# Editing a minibinder against a homeodomain-like protein

The starting design is an 80-residue, three-helix minibinder that sits against a homeodomain-like protein from the fungal order Agaricales, mainly through its first two helices. All structures and binding outcomes here are predictions, with no laboratory measurements behind them.

The target: MDLVPSTTRQRRPWTEEEDTLLRRAVAIEDGDSASPSKWYAIARHVPGRSNKDCRKRWFAKMVSNVVKGGWAPDEDARLIHAIENYGTRWSIVASCVQTRSSDQCAKRWTDTLNPAIDRRCWSPDEDALLVQAVAKYGRVWTRIVKTHFPGRTGLAAKNRCAHSSLRGECV

The starting design: GLMEKYRRFRARVQIFRRAEREYGLNDPRYLAAAGELVEAFYAWRVALEELRAVMRDRGRSDEFERRLRAAMREERRRQQ

Here is the predicted structure of the unmutated complex.
């Protein structure tokens, strides 16, 4: 653990508690903005972290999913609550979410929010199977993962196949 | 354990529903409640999916799912 004061050039790792405080602070102070900007107000909620620290952490870890997908935390919460009640009956789910279509709800769940998404590192056996599947079916990623990698997303297979070594660091 | 995470998720659902009734759509308190619900959901569901994978490997999925449904039903009844 670094013993550096909060005003120094050295950095200490972010804890899970600090990340939780940061998410809450962004939602409280700037939650209706796709690009949070009130970093002084946000930093007041995260002891020992400056406005610059909070901004860097947010963009390094948290912002891309929200910005890229355009889904606000309340939309995700309504989606999750609706799926808990009705399963993947997308027409009913969309009526509960109110701000997104059936197709948008299904896509958000399948691509991003579904906890069953397999995020583990790719093993050598999986890499070999992926290469074989691409040679057989072409770059039809959704077909490949549906057939050979249940739980993986097409995006994960595409990214893995694009790796120069077919190797990576994972959880 | 798993059921403690489920209970926390259920509690956050109730808090979010109250905030939805009490606050406007852009109110930071409503949005914070939403964020907390999402986080509690993931804590519970990631743990659940890990256990499902273990039970699948052991050939115990049907028994596990039956026990899980019963435990969740009991917890929902207790929170009414």

Binder helix 1 lies along the target helix carrying A77, R78, I80, H81 and E84. Helix 2 runs from the target's P73 and D74, past I80, to W109, L113 and P115. Helix 3 adds a salt bridge to target E84. Each mutant is made from the best design so far, the working design, and compared with it.

1. What does R76W do? Binder R76 supplies that salt bridge from helix 3 to target E84. The mutant is a poorer predicted binder and is set aside. It has no reliable bound position, possibly because tryptophan cannot replace arginine's charge pairing.

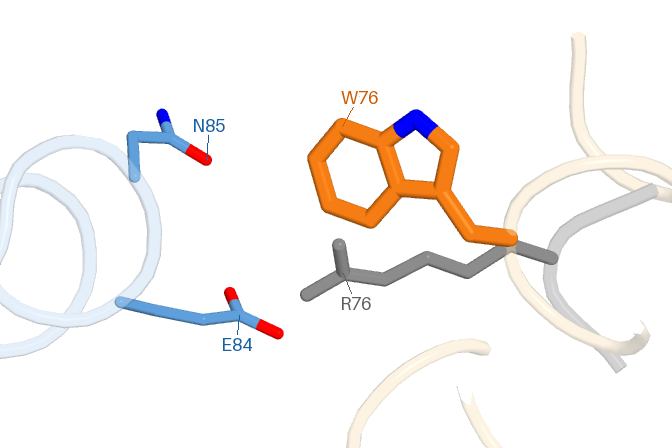
R76W near target E84 and N85, with the old side chain gray, the new one orange and target residues blue. These views use one predicted model apiece and draw its polar contacts as dashes; a bond that most other predictions lack is treated as absent in the text.

2. How does A34L fare? This small residue on binder helix 2 rests against target P73 and D74. Predicted binding is weaker, so alanine stays. The mutant cannot be placed with confidence, and a likely reason is that the helices sit too close here to admit leucine.

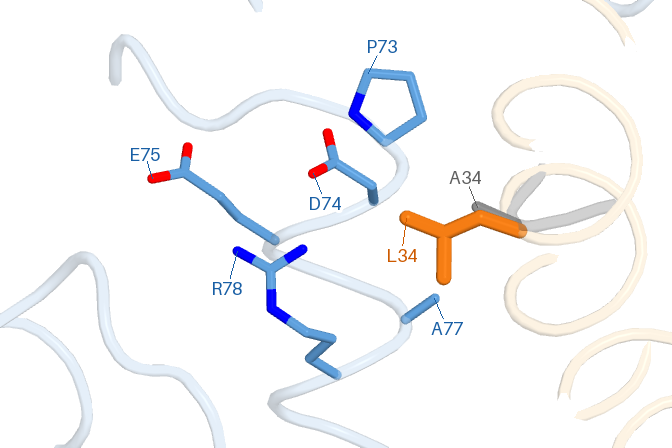
A34L beside target P73, D74, E75, A77 and R78.

3. What comes of V13L? The valine, on binder helix 1, only grazes target H81. This mutant is a far better predicted binder and becomes the working design. Leucine packs against target H81 and E84, its extra length apparently spanning a gap that valine left open. Elsewhere, binder V38 picks up target P73, while binder F9 loses E84.

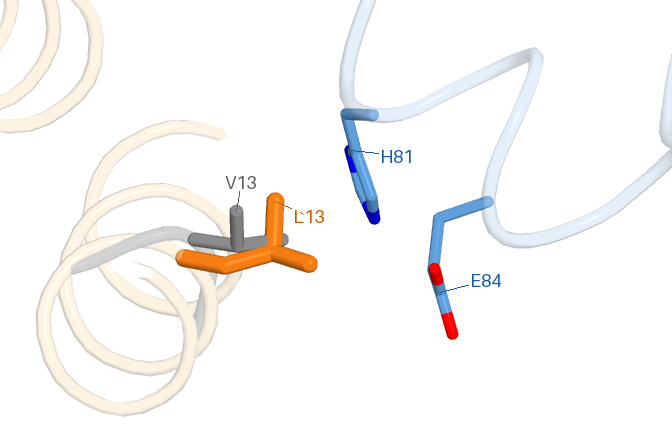
V13L with target H81 and E84.

4. What happens with R45Y? Binder R45, on helix 2, hydrogen-bonds to the backbone of target T112 and leans on P115, with the target's similarly charged R119 close by. Predicted binding is far weaker, and the edit is dropped. No dependable complex emerges. Tyrosine removes the charge conflict, but its broad, rigid ring may fit badly against this stretch of the target.

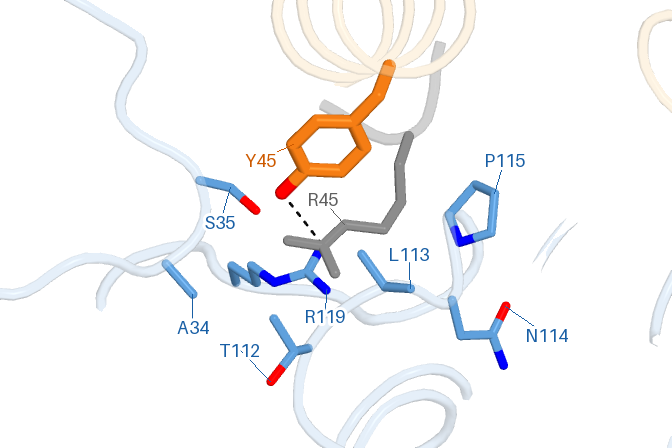
R45Y among target A34, S35, T112, L113, N114, P115 and R119.

5. What about G35L? The glycine, on binder helix 2, lies just within reach of target F59 and A60. The result is a poorer predicted binder, and glycine is kept. Leucine does settle against target F59, so the contacts alone do not explain the decline. An added hydrophobic contact is no guarantee of a better design.

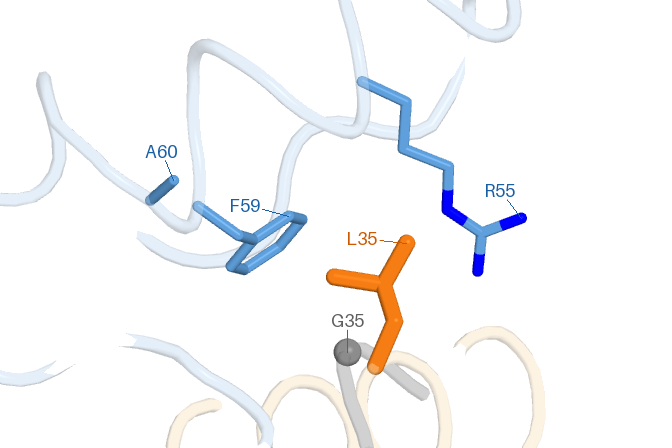
G35L near target R55, F59 and A60.

6. How does V46D play out? Binder V46, on helix 2, makes only glancing contact with target S35. Predicted binding is stronger, and the edit joins V13L in the working design. The aspartate has no consistent target partner. Elsewhere, binder A53 meets target R120, while binder E39 loses its salt bridge to target R55 and its contact with F59. Helix 2 may be settling differently, but these changes do not clearly account for the gain.

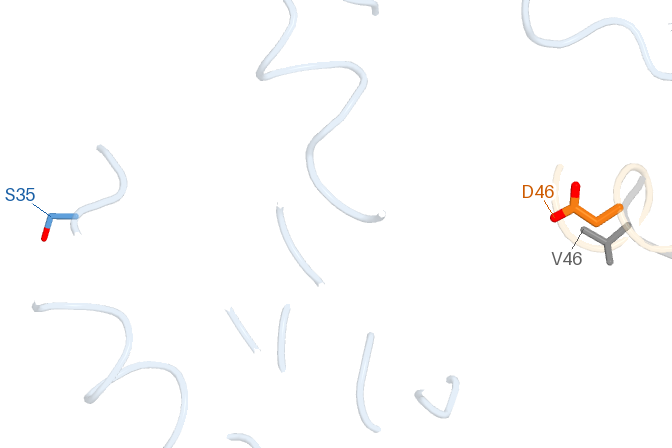
V46D beside target S35.

7. What follows from R17M? From helix 1, binder R17 lies against target H81 and hydrogen-bonds to both H81 and N85. The mutant is a much poorer predicted binder, so arginine remains. Its placement on the target becomes uncertain. Methionine is also long and flexible, which suggests that what matters here is arginine's charged, hydrogen-bonding tip.

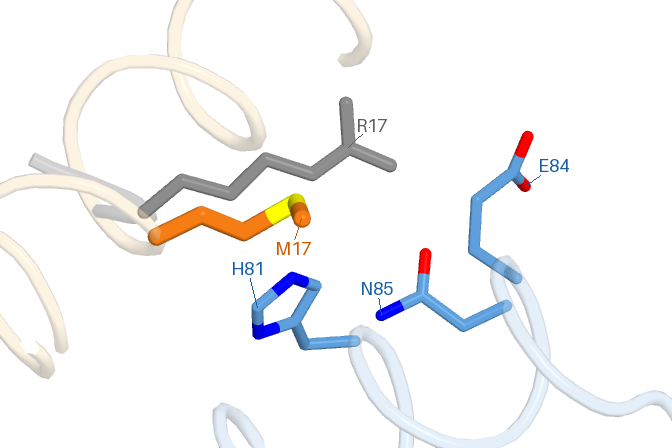
R17M with target H81, E84 and N85.

8. Where does L13M lead? In the working design, binder L13 sits against target H81 and E84. Predicted binding is about the same, and leucine stays. Methionine reaches the same residues, so either side chain seems to offer the reach that valine lacks. Farther away, binder R56 replaces A53 against target R120 and gives up a salt bridge to target D118.

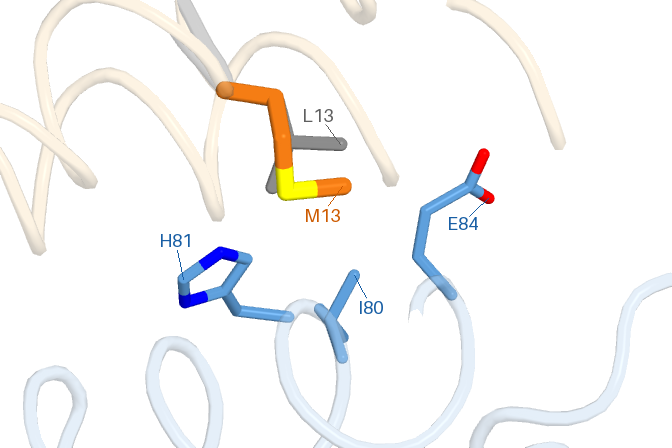
L13M beside target I80, H81 and E84.

9. What is the effect of W44L? This tryptophan on binder helix 2 touches target P115. The mutant is a comparable predicted binder and is not carried forward. Leucine makes no lasting target contact, but binder L48, a turn along the helix, now meets P115 and may compensate for the missing ring.

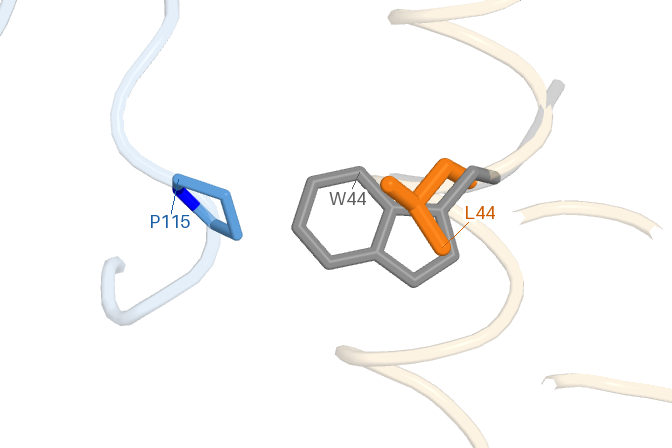
W44L with target P115.

10. How does F41Y compare? Binder F41, on helix 2, nestles among target I80, W109, L113 and P115. Predicted binding hardly changes, so phenylalanine is retained. Tyrosine keeps I80 and L113, loses W109 and P115, and hydrogen-bonds to the L113 backbone, while binder Y42 gains contact with target T112. The gains and losses seem to balance.

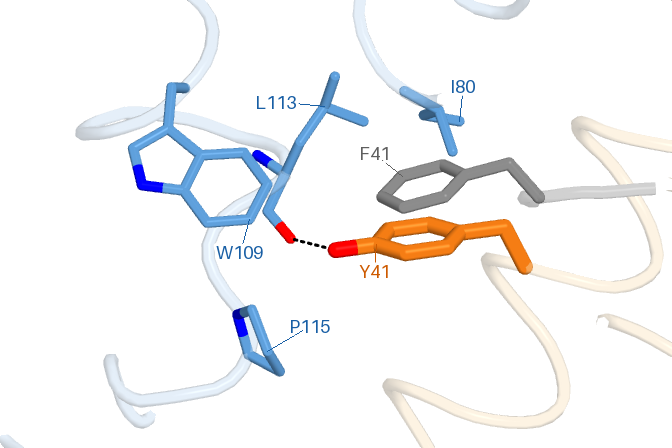
F41Y among target I80, W109, L113 and P115.

11. What does R8I bring? Binder R8 is on helix 1 and has no regular contact with the target. The mutant comes out level in predicted binding and is not adopted. Isoleucine finds no partner either, which probably explains why so different a side chain has so little effect.

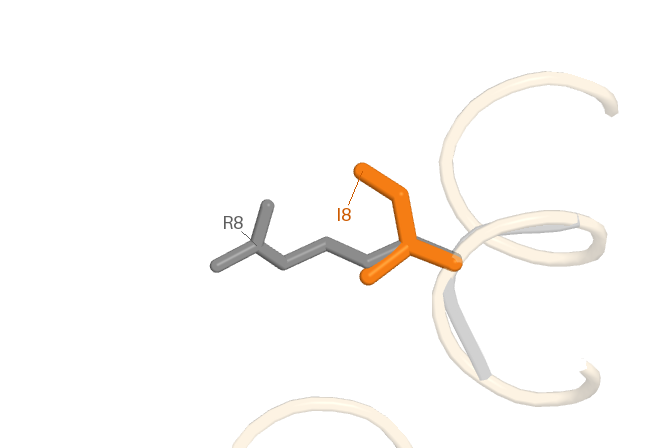
R8I, with no target residue near enough to be drawn.

12. What happens with F16A? The ring of binder F16, on helix 1, covers target A77, R78 and H81. Predicted binding becomes far weaker, and the edit is discarded. The mutant has no convincing bound arrangement. Alanine's methyl group is probably too small to cover this part of the target helix.

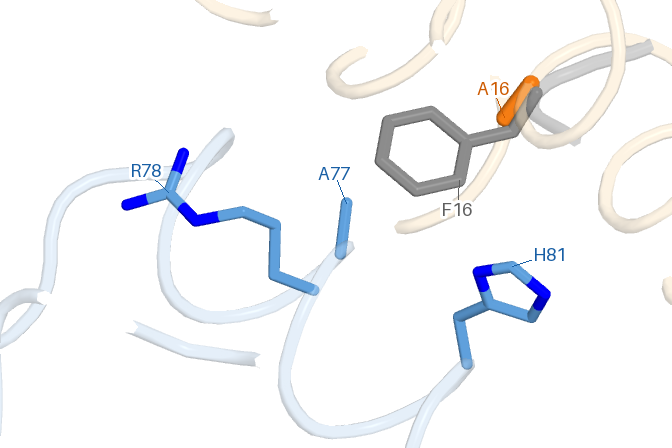
F16A facing target A77, R78 and H81.

13. And F41L? The binder's phenylalanine still contacts target I80, W109, L113 and P115. Leucine makes a far poorer predicted binder and is rejected. It keeps all of those partners except W109, but the binder shifts, its L37 gaining target I80 and its A53 losing target R120. Tyrosine also loses W109 and pays no evident price, so the likelier explanation is that a large, flat ring helps seat helix 2.

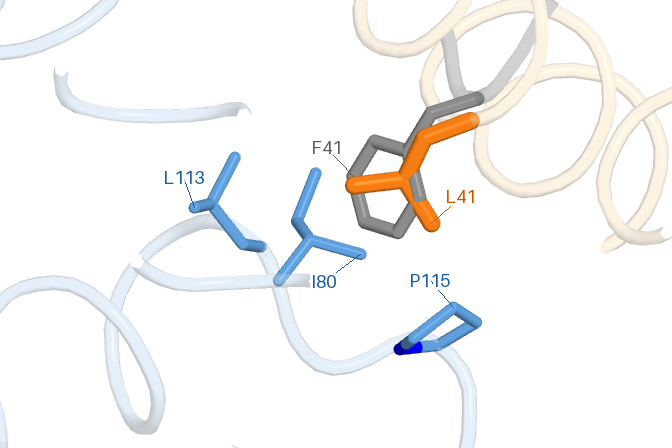
F41L with target I80, L113 and P115.

14. How does R45L fare? Binder R45 still bonds to the backbone of target T112 and touches P115, near the positive charge of target R119. This mutant is a better predicted binder, and the working design takes the edit. Leucine keeps the P115 contact without the hydrogen bond. It plausibly relieves charge repulsion while fitting where the bulkier tyrosine does not. Meanwhile, binder R56 takes over from A53 against target R120 and loses its salt bridge to target D118, and binder F41 leaves target W109.

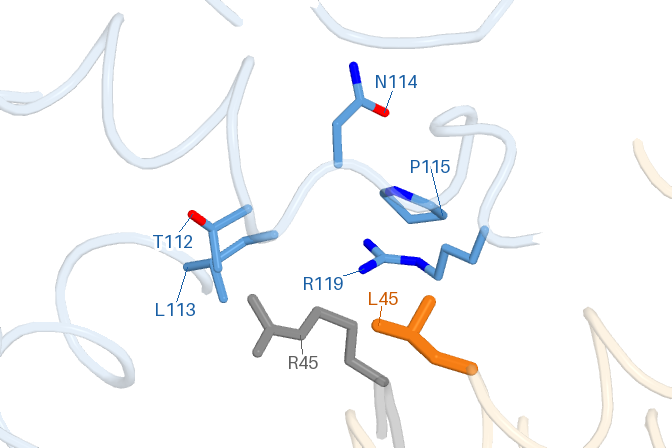
R45L beside target T112, L113, N114, P115 and R119.

15. What comes of N26A? Binder N26 lies in the loop between helices 1 and 2, without a stable target contact. Predicted binding is essentially unchanged, and asparagine stays. Alanine does not engage the target either, and the loop appears to tolerate both.

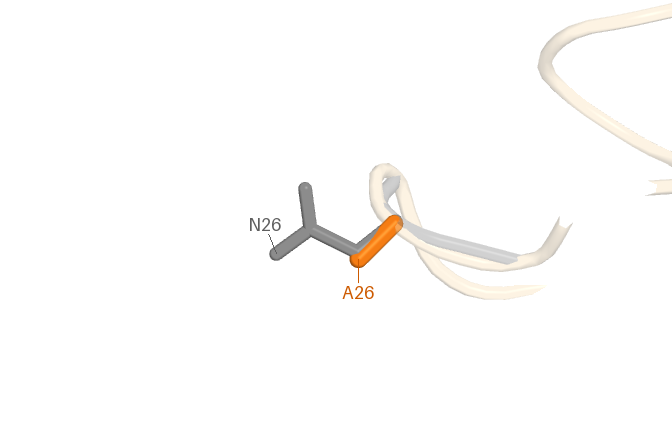
N26A, with no target residue close enough to show.

16. What does E49D do? On helix 2, binder E49 rests against target R119 and hydrogen-bonds to the R120 backbone, close to the target's similarly charged D118. The mutant is about as good a predicted binder, so the working design stands. The shorter aspartate keeps R119 but loses both the hydrogen bond and the close approach to D118, which now forms a salt bridge with binder R56. These effects may cancel.

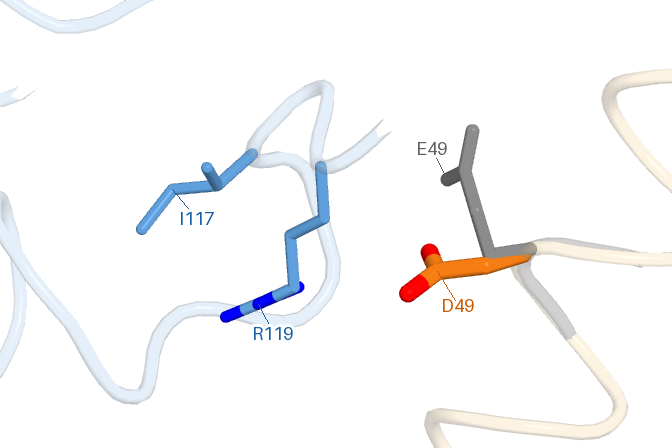
E49D near target I117 and R119.

17. What about F16L? Binder F16 spans target A77, R78 and H81. Predicted binding stays much the same, and phenylalanine is kept. Leucine touches only A77, and the binder shifts: its E20 loses a hydrogen bond to target H81, and its Y30 lets go of target D74 and R78. The contacts do not explain why this costs so little, though the contrast with alanine suggests that leucine provides enough hydrophobic bulk.

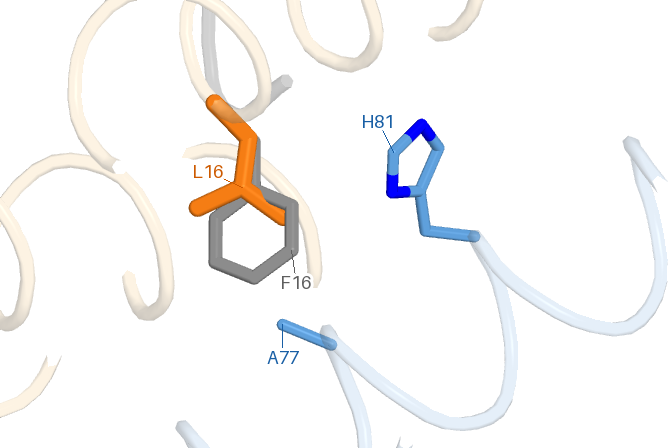
F16L with target A77 and H81.

The best design overall is V13L/R45L/V46D, a far better predicted binder than the start, with a confidently modelled interface.

Its sequence: GLMEKYRRFRARLQIFRRAEREYGLNDPRYLAAAGELVEAFYAWLDALEELRAVMRDRGRSDEFERRLRAAMREERRRQQ

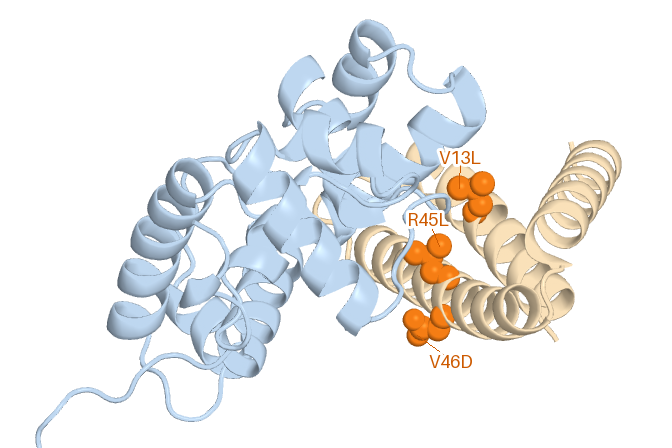
The final complex, with the target pale blue, the binder pale orange and the side chains that differ from the start as orange spheres.

Along the target helix from A77 to E84, the predictions favor hydrophobic cover flanked by polar contacts. On the binder, that means leucine or methionine at 13, a sizeable nonpolar residue such as phenylalanine or leucine at 16, and arginines at 17 and 76 facing target H81 and E84, respectively.

On binder helix 2, they favor small residues at 34 and 35, an aromatic ring at 41 against target I80 and L113, and leucine at 45 against target P115. Aspartate is preferred to valine at 46, for unclear reasons, and binder positions 8, 26, 44 and 49 tolerate the edits tried.

For stronger predicted binding, avoid crowding binder positions 34 and 35, shrinking 16 to alanine, removing the ring at 41, or swapping the arginines at 17 and 76 for hydrophobic residues. At 45, close to target R119, the predictions argue against both positively charged arginine and bulky tyrosine.